The antibody Fv studied here covers a largely hydrophobic patch on a polyketide cyclase/dehydrase from Actinomycetota. The patch consists mostly of loops, bordered by strands, a little helix and some arginines.

The target sequence is: MMSRSIRAEITIQAEPQRVWDILTRFEEYPAWNPFIIRAQGVPRTGERLTLTMKPGKRPMTFRPTVLEASENQTLEWLGRLGIPGIFDGQHRFELNPLPGGGTHLIQSEIFSGLLVPLMPKLLDNTQESFRRLNEALAHRVEEN

The starting binder is: VH: QVQLVQSGAEVKKPGASVKVSCKASGYNTTNFLAHWVRQAPGQGLEYMGWIPSFVDKTNYAQKFQGRVTMTRDTSISTVYMEVRRLRSDDTAVYYCATGNDGLDVWGQGTLVTVSS VL: DIVMTQSPSSLSASVGDRVTITCRASQNIGDDLHWYQHEPGKAPKLLIYAADNLAGGVTSRFSGSGSGTDFTLTISTLQPEDFATYYCLQGKTYDLTFGGGTKVDIK

Structure prediction before any mutation:
Amino acid sequence: MMSRSIRAEITIQAEPQRVWDILTRFEEYPAWNPFIIRAQGVPRTGERLTLTMKPGKRPMTFRPTVLEASENQTLEWLGRLGIPGIFDGQHRFELNPLPGGGTHLIQSEIFSGLLVPLMPKLLDNTQESFRRLNEALAHRVEEN
Amino acid sequence: QVQLVQSGAEVKKPGASVKVSCKASGYNTTNFLAHWVRQAPGQGLEYMGWIPSFVDKTNYAQKFQGRVTMTRDTSISTVYMEVRRLRSDDTAVYYCATGNDGLDVWGQGTLVTVSS
Amino acid sequence: DIVMTQSPSSLSASVGDRVTITCRASQNIGDDLHWYQHEPGKAPKLLIYAADNLAGGVTSRFSGSGSGTDFTLTISTLQPEDFATYYCLQGKTYDLTFGGGTKVDIK
């Protein structure tokens, strides 16, 4: 099975709890998140989310299942297009506390499936979108 | 959320072709996997194949290889299914469907009648 | 292709009856089994996805169970609107396949 992974990191000048609170307040995503422009659902293991993502000019909607929602640590979900193995995405946010304060955020995704080799532009756009999300999240969190 | 609207009923002669359209509308229409299913009179549901709305990659059930072509027009969120060299046993209601957990959204169906 | 064997092919039942329909896959499909209700003249309706999850808007009279190769759809208390044909669909492989259907008729 063909797979590709992408990863973007940022240091945020706030404690993991504050980062987590903003990251899991899905109803506010349209106000700040340039990549996941709408999100609905509950961040709890086994729950289904509805996410509208805009990695390029056209929005795409996914209904992933939450794999992990460990408060202040990890938010991870798995989405698939229709059939397993066609186009699957395992999306992960990791929050790691830094010595002296702050949070090291890692946003990553493993793409796998039949369609992955056919969509190199989408993967490139998603890499950039992860960076933009990370920066927007840091900005939002560091505001009052 | 996604709604699928199909083209209208068609009457065709044996040997002709038919092309059925399926347009996605509603909340989000840019990224779906369309499935085609038919039901001939007195028969069960028969799976025909799938096409993504956003890349050129199709998969056809074995029975339909060689006579069925699925295409797409991403700019209008529409997929198409064409059956060539029609036979009388291709008379059926043809459905498009989509969904990421089973097929939870279905078009209204398109009756194709093949008669001499 | 994965062959889906559905039983019975038809049954007669009365309002209020408990109805059980089975579907057997020719190979292990995990929980990638979906159940549909179909009335002639209407589009099929998803009832149960991934073996045992109730689809949105579907009454809790319907339930699904099973994994691997043997799956069951249960209607706990049959209602007049439940007289229809029921199909299972495996979604494990790229070549999806339906079962042969179970017609539920009024006794």
């Amino acid at each position: 099975m063909m797979s590709r992974s992408i990863r973007a990191e940022i240091t945020i000048q706030a404690e993991p709890q504050r980062v987590w609170d903003i990251l899991t307040r899905f109803e506010e995503y349209p106000a700040w998140n340039p990549f996941i422009i709408r999100a609905q659902g509950v961040p709890r293991t086994g729950e289904r989310l509805t996410l509208t993502m805009k990695p390029g000019k056209r929005p795409m909607t996914f209904r992933p299942t939450v794999l992990e929602a460990s408060e202040n640590q990890t938010l991870e979900w798995l989405g698939r297009l229709g059939i397993p193995g066609i186009f699957d995405g395992q999306h992960r946010f990791e929050l790691n506390p830094l010595p002296g304060g702050g949070t090291h955020l890692i946003q990553s995704e493993i793409f796998s499936g039949l369609l992955v080799p056919l969509m190199p532009k989408l993967l490139d756009n998603t890499q950039e979108s992860f960076r933009r999300l990370n920066e927007a999240l840091a900005h939002r969190v560091e505001e009052n | 959320q996604v709604q699928l609207v199909q083209s209208g009923a068609e009457v065709k002669k044996p040997g002709a072709s038919v092309k059925v359209s399926c347009k996605a509308s509603g909340y989000n229409t840019t990224n779906f996997l369309a499935h085609w299913v038919r039901q001939a009179p007195g028969q069960g549901l028969e799976y025909m194949g799938w096409i993504p709305s956003f890349v050129d990659k199709t998969n056809y059930a074995q029975k339909f290889q060689g006579r069925v072509t699925m295409t797409r027009d991403t700019s209008i969120s529409t997929v198409y299914m064409e059956v060539r060299r029609l036979r009388s046993d291709d008379t059926a209601v043809y459905y498009c469907a989509t969904g990421n957990d089973g097929l939870d959204v279905w078009g209204q169906g398109t009756l194709v009648t093949v008669s001499s | 292709d994965i062959v889906m064997t559905q039983s019975p092919s038809s049954l007669s039942a009365s309002v209020g009856d408990r109805v059980t329909i089975t579907c057997r896959a020719s190979q292990n499909i995990g929980d990638d089994l979906h159940w549909y209700q179909h009335e002639p003249g209407k589009a099929p309706k998803l009832l149960i996805y991934a073996a045992d999850n109730l689809a949105g808007g579907v009454t809790s009279r319907f339930s699904g169970s099973g994994s691997g190769t043997d799956f069951t759809l249960t209607i706990s208390t049959l209602q007049p609107e439940d007289f229809a044909t029921y199909y299972c669909l495996q979604g494990k492989t790229y070549d999806l396949t339906f079962g042969g259907g179970t017609k539920v008729d009024i006794k």

All structures and outcomes here come from computation, and none from experiment. Binder residues carry H: for the heavy chain or L: for the light chain, while target residues have no prefix. Numbering is sequential along each chain and follows no antibody scheme. Each design mutates the running best, which at first is the starting binder.

## Design 1: L:T93S

L:Thr93, in CDR-L3, only grazes Ile83. Does L:T93S make the predicted association less stable?

No, stability is about the same, and the starting binder remains the running best. Serine makes no lasting contact with the target, which suggests that threonine's extra methyl group contributes little.

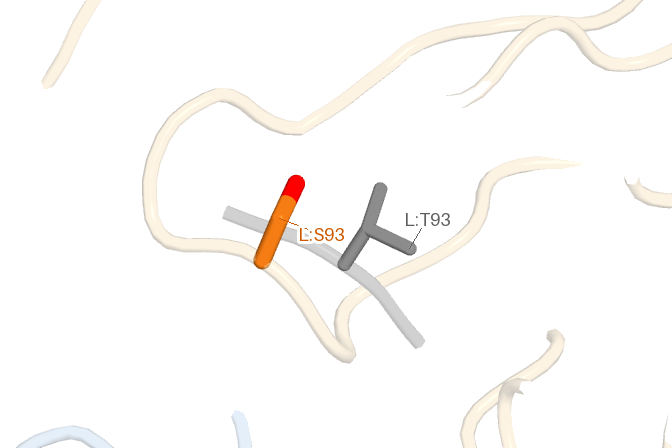
Close-up of L:T93S with no target residue near enough to draw; in the close-ups, old side chains are gray, new ones orange and target residues blue. Each close-up shows one of several predicted models, with close polar atoms joined by dashes; the description keeps to bonds found in a majority of the models.

## Design 2: H:W50Y and H:F54M

In CDR-H2, H:Trp50 rests against Ile83, Ile86 and Leu114, and H:Phe54 against Leu81, Leu115 and Met119. Do H:W50Y and H:F54M improve complementarity with the target?

No, predicted binding worsens greatly, and both are discarded. The complex cannot be modelled reliably. A smaller, more polar ring and a flexible chain may cover the hydrophobic patch less well, but either mutation could be responsible.

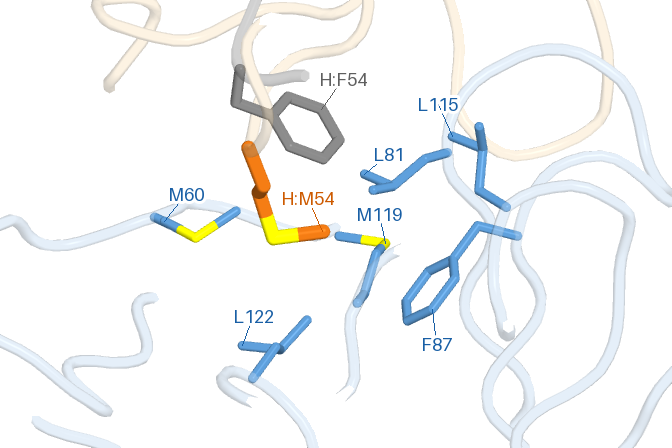
Close-up of H:F54M with target residues including Leu81, Leu115 and Met119.

## Design 3: H:P52R

H:Pro52, also in CDR-H2, lies against Leu115. If the binder carried H:P52R, would its predicted binding get stronger?

No, it would weaken sharply, so proline stays. No trustworthy binding arrangement emerges. A long, charged side chain probably fits poorly beside leucine, and losing proline's ring may also loosen the loop.

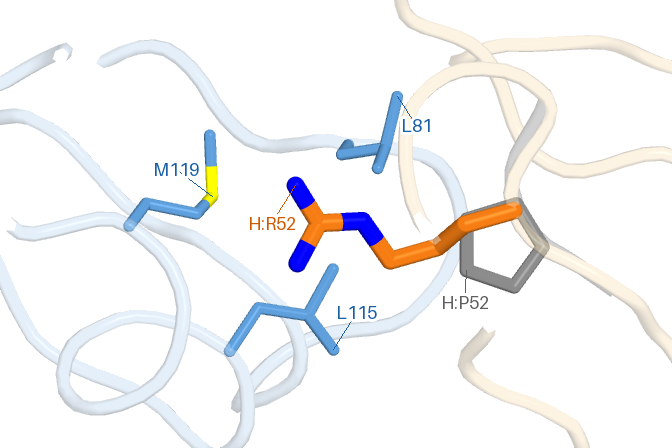
H:P52R overlaid on the earlier pose, with Leu81, Leu115 and Met119.

## Design 4: H:N28Y and L:L96K

H:Asn28, in CDR-H1, touches and hydrogen-bonds to Thr61, while L:Leu96, in CDR-L3, presses on Ile83. Does the pair H:N28Y and L:L96K send predicted binding up, down or leave it flat?

Far down, and neither is kept. The binder's placement becomes uncertain. Burying lysine's charge against Ile83 is a plausible cause, although this design cannot separate the two mutations.

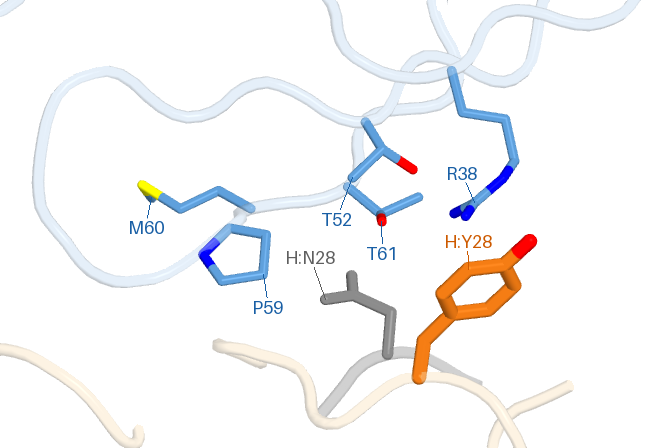
H:N28Y overlaid on the earlier pose, with target residues including Pro59, Met60 and Thr61.

## Design 5: H:L33K

H:Leu33, in CDR-H1, nestles against Leu81 and Ile83. How would H:L33K change the modelled interaction with the target?

It would weaken it severely, so leucine stays. There is no dependable model of the contacts. Lysine would presumably have to shed water from its charged tip among side chains that offer nothing in return.

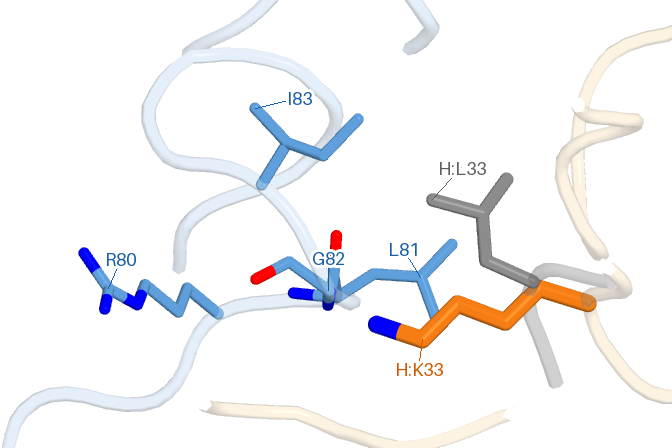
H:L33K overlaid on the earlier pose, with Arg80, Leu81, Gly82 and Ile83.

## Design 6: H:K57F

H:Lys57, in CDR-H2, lies across Leu114, Leu115 and Leu118. Where does the H:K57F variant land in the predictions relative to the running best?

Above it, and it becomes the new running best. Phenylalanine touches the same leucines. The likely gain is in chemistry, since a broad nonpolar ring suits this cluster better than a flexible chain ending in a charge.

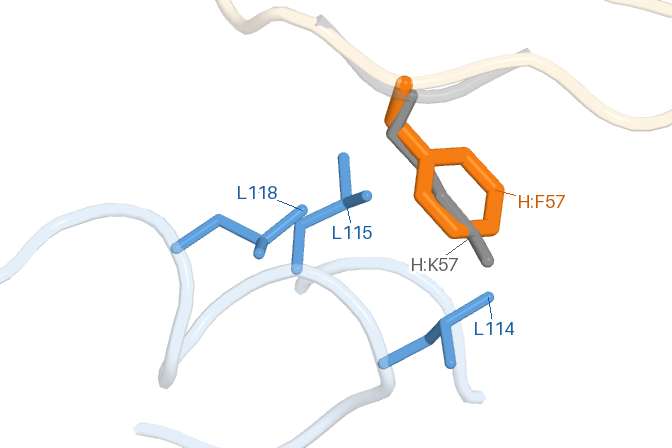
Close-up of H:K57F with Leu114, Leu115 and Leu118.

## Design 7: H:P52L

H:Pro52 sits against Leu115, close to Leu81 and Ile86. Does H:P52L make the predicted association less stable?

Yes, much less stable, and the mutation is dropped. The binder has no convincing placement. Because nonpolar leucine fares badly just as arginine does, charge cannot be the whole explanation. The position probably needs proline's compactness or its hold on the backbone.

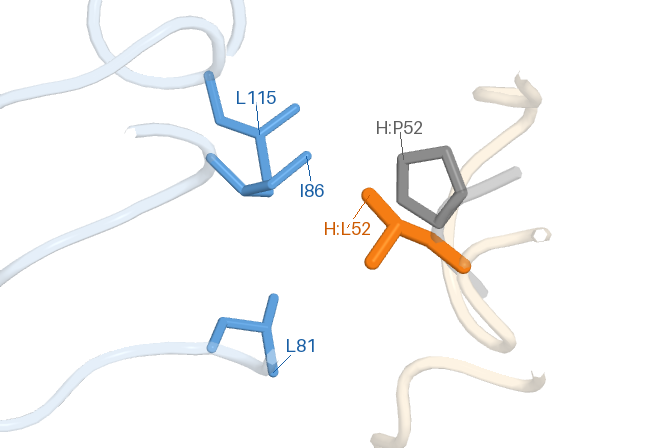
Close-up of H:P52L with Leu81, Ile86 and Leu115.

## Design 8: H:T30S, H:N31V and H:L33Y

In the running best, H:Thr30 touches Arg58 and hydrogen-bonds to the Pro59 backbone. H:Asn31 touches Met60 and hydrogen-bonds to the Thr61 backbone, and H:Leu33 meets Ile83. Do H:T30S, H:N31V and H:L33Y together improve complementarity?

No, predicted binding is far worse, and all are set aside. The model gives no reliable contacts. Valine cannot make asparagine's side-chain hydrogen bond, and tyrosine may crowd Ile83, but no single mutation can be blamed.

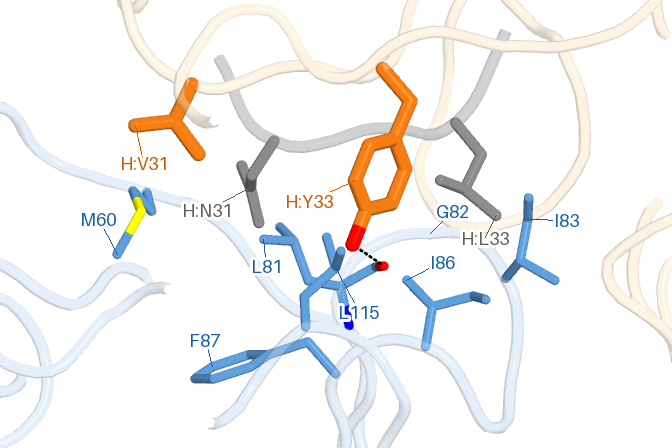
Close-up of H:L33Y and H:N31V with target residues including Met60, Leu81 and Ile83.

## Design 9: H:L33N

H:Leu33 still leans on Ile83. If the binder carried H:L33N, would its predicted binding get stronger?

No, it would weaken greatly, so the running best stands. The binding arrangement is left unresolved. Asparagine is uncharged and close to leucine in size, so this result and the lysine one together suggest that the site needs a nonpolar side chain.

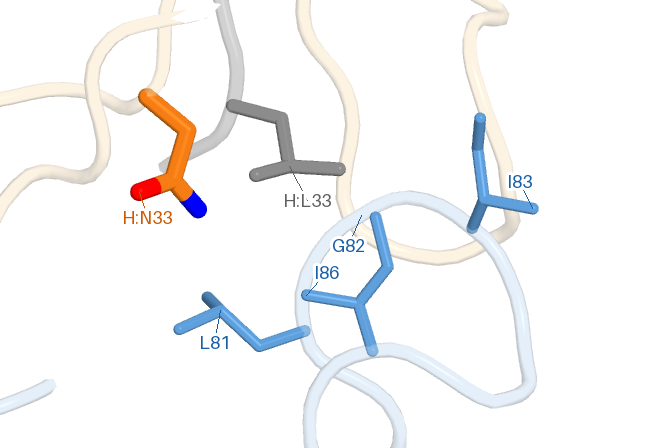
Close-up of H:L33N with Leu81, Gly82, Ile83 and Ile86.

## Design 10: H:F57Y and L:D32E

H:Phe57 covers Leu114, Leu115 and Leu118. L:Asp32, in CDR-L1, pairs with Arg80 in the starting model but only brushes Pro84 in the running best. With H:F57Y and L:D32E, is predicted binding up, down or flat?

Flat, and neither is carried forward. Tyrosine keeps the leucine contacts, while glutamate rests on Pro84 and forms a salt bridge with Arg80. H:Asp101 also pairs with Arg80 and L:Tyr94 reaches Ile83, but H:Asn31 loses its bond to Thr61. Gains and losses may cancel, or the salt bridges may add little because water competes for the charges.

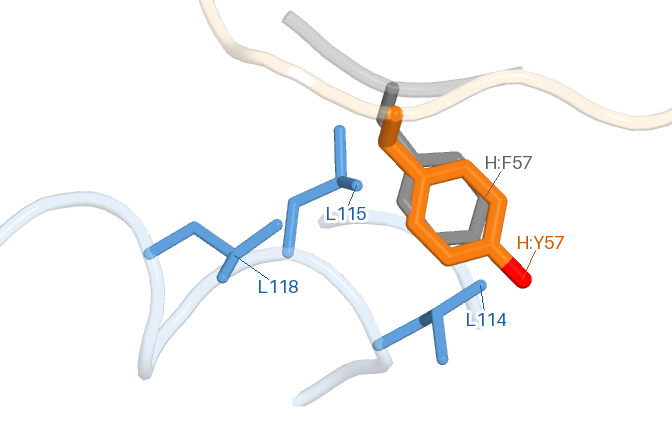
Close-up of H:F57Y with Leu114, Leu115 and Leu118.

## Design 11: H:Y27S and H:N28Y

In CDR-H1, H:Tyr27 has no persistent target contact, and H:Asn28 touches Thr61. How would H:Y27S and H:N28Y change the modelled interaction?

They likely wouldn't change it, and the running best stays. Serine makes no lasting contact, and the new tyrosine skims Thr52 and Pro59. H:Asn31 loses its bond to the Thr61 backbone while H:Asn100 gains one, perhaps compensating. H:Asn100 also meets Leu81, and L:Tyr94 meets Ile83. Tolerance of H:N28Y here points toward L:L96K as the trouble in design 4, though the surrounding sequences differ.

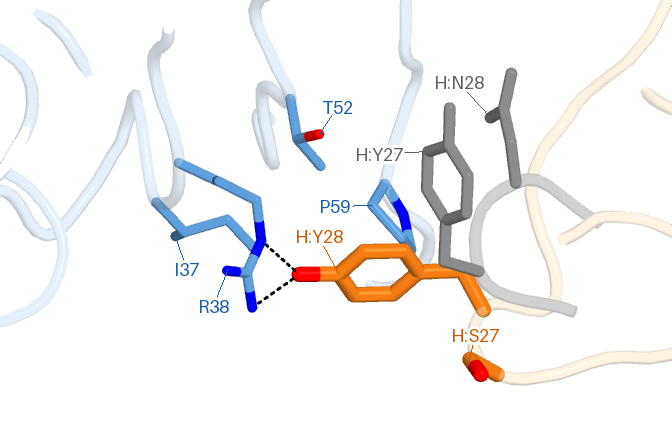
H:N28Y and H:Y27S, with the old binder overlaid on the new pose, near Ile37, Arg38, Thr52 and Pro59.

## Design 12: H:N31W and L:D32Y

H:Asn31 touches Met60 and bonds to the Thr61 backbone, while L:Asp32 just reaches Pro84. Where does a variant with H:N31W and L:D32Y land in the predictions relative to the running best?

Above it, and both mutations are carried forward. Tryptophan spreads over Met60, Phe62, Leu81, Phe87 and Met119. Tyrosine lies against Pro84 and hydrogen-bonds to Arg80. Elsewhere, H:Phe54 gains contact with Leu115, H:Val55 with Leu118 and L:Tyr94 with Ile83, while H:Trp50 leaves Leu114. Burying more nonpolar surface probably outweighs asparagine's lost hydrogen bond, but the two mutations' shares are unknown.

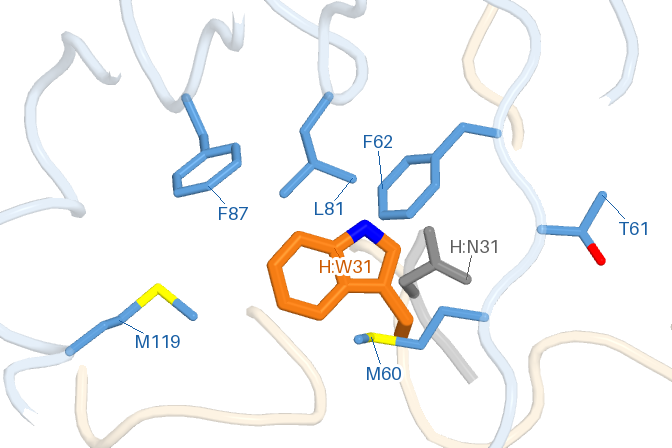
Close-up of H:N31W with target residues including Met60, Phe62, Leu81, Phe87 and Met119.

## Design 13: H:S53I

H:Ser53, in CDR-H2, makes no sustained contact with the target. Does H:S53I make the predicted association less stable?

No, association becomes more stable, and this is the new running best. Isoleucine also stays clear of the target, so contacts do not explain the gain. It might help shape the loop that presents its hydrophobic neighbours.

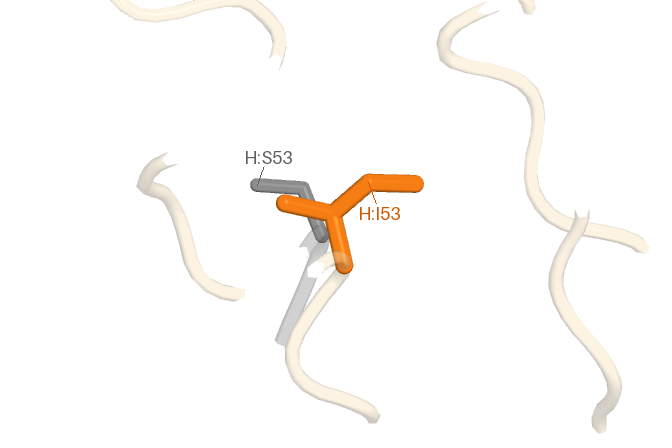
Close-up of H:S53I, with no target residue near enough to draw.

## Design 14: H:N28L, H:N100Q and L:Y94T

H:Asn28 now touches Met60 and Thr61 and bonds to the Thr61 backbone. H:Asn100, in CDR-H3, touches Leu81 and Gly82 and bonds to the Gly82 backbone. L:Tyr94, in CDR-L3, covers Ile83, Ile86 and Leu114 and bonds to the Gly85 backbone. Do H:N28L, H:N100Q and L:Y94T improve complementarity?

Yes, predicted binding improves, and all are kept. Leucine has no lasting contact, and threonine only grazes Ile83, Ile86 and Leu114, while the longer glutamine bonds to the Thr61 backbone. H:Thr29 moves against Pro59 and hydrogen-bonds to Thr61, including a bond between their backbones. H:Trp31 loses Met60, Phe62 and Phe87. The gain may come from CDR-H1 resettling along the target's strand, and it cannot be assigned to one mutation.

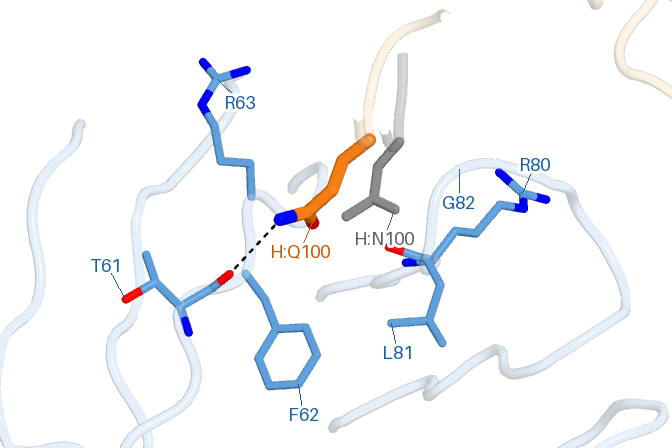
Close-up of H:N100Q with target residues including Thr61, Arg63, Leu81 and Gly82.

## What this target wants from a binder

Design 14 is the best overall, with a confidently modelled interface and predicted binding far better than at the start. It carries H:N28L, H:N31W, H:S53I, H:K57F, H:N100Q, L:D32Y and L:Y94T.

Its sequence is: VH: QVQLVQSGAEVKKPGASVKVSCKASGYLTTWFLAHWVRQAPGQGLEYMGWIPIFVDFTNYAQKFQGRVTMTRDTSISTVYMEVRRLRSDDTAVYYCATGQDGLDVWGQGTLVTVSS VL: DIVMTQSPSSLSASVGDRVTITCRASQNIGDYLHWYQHEPGKAPKLLIYAADNLAGGVTSRFSGSGSGTDFTLTISTLQPEDFATYYCLQGKTTDLTFGGGTKVDIK

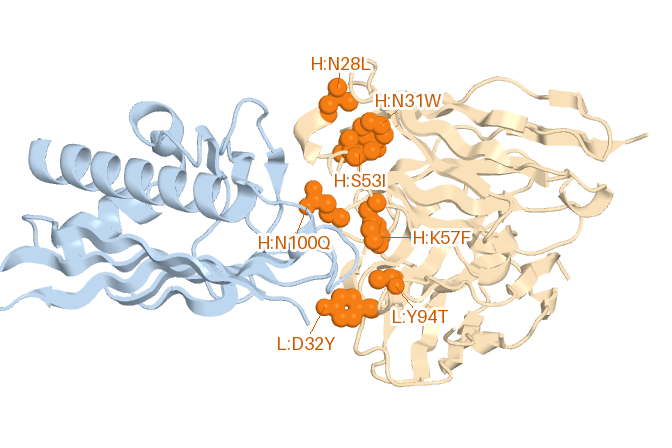
The whole final complex, with the target pale blue, the binder pale orange and the side chains that differ from the start as orange spheres.

The predictions favor close, largely nonpolar cover for the target's hydrophobic loops. H:Leu33, H:His35, H:Trp50 and L:Leu96 surround Ile83, with H:Leu33 and H:Trp50 also reaching Ile86. Compact H:Pro52 meets Leu115, H:Val55 meets Leu118 and Met119, and an aromatic ring at H:57 suits Leu114, Leu115 and Leu118. In the final model, H:Phe32 covers Met60, Phe62 and Leu81, much of the surface H:Trp31 occupies earlier, so tryptophan's lasting role is uncertain.

At the rim, the models favor polar partners. H:Thr29 and H:Gln100 hydrogen-bond to Thr61, and acidic H:Asp101 pairs with Arg48 and Arg63. L:Tyr32 offers a hydroxyl to Arg80 and a ring to Pro84.

The predictions argue against polar or charged residues at H:33 and against replacing H:Pro52 with larger side chains. With less certainty, they also discourage lysine at L:96 and changing H:Trp50 and H:Phe54 together. Added salt bridges to Arg80 bring no net predicted gain in the design that tries them.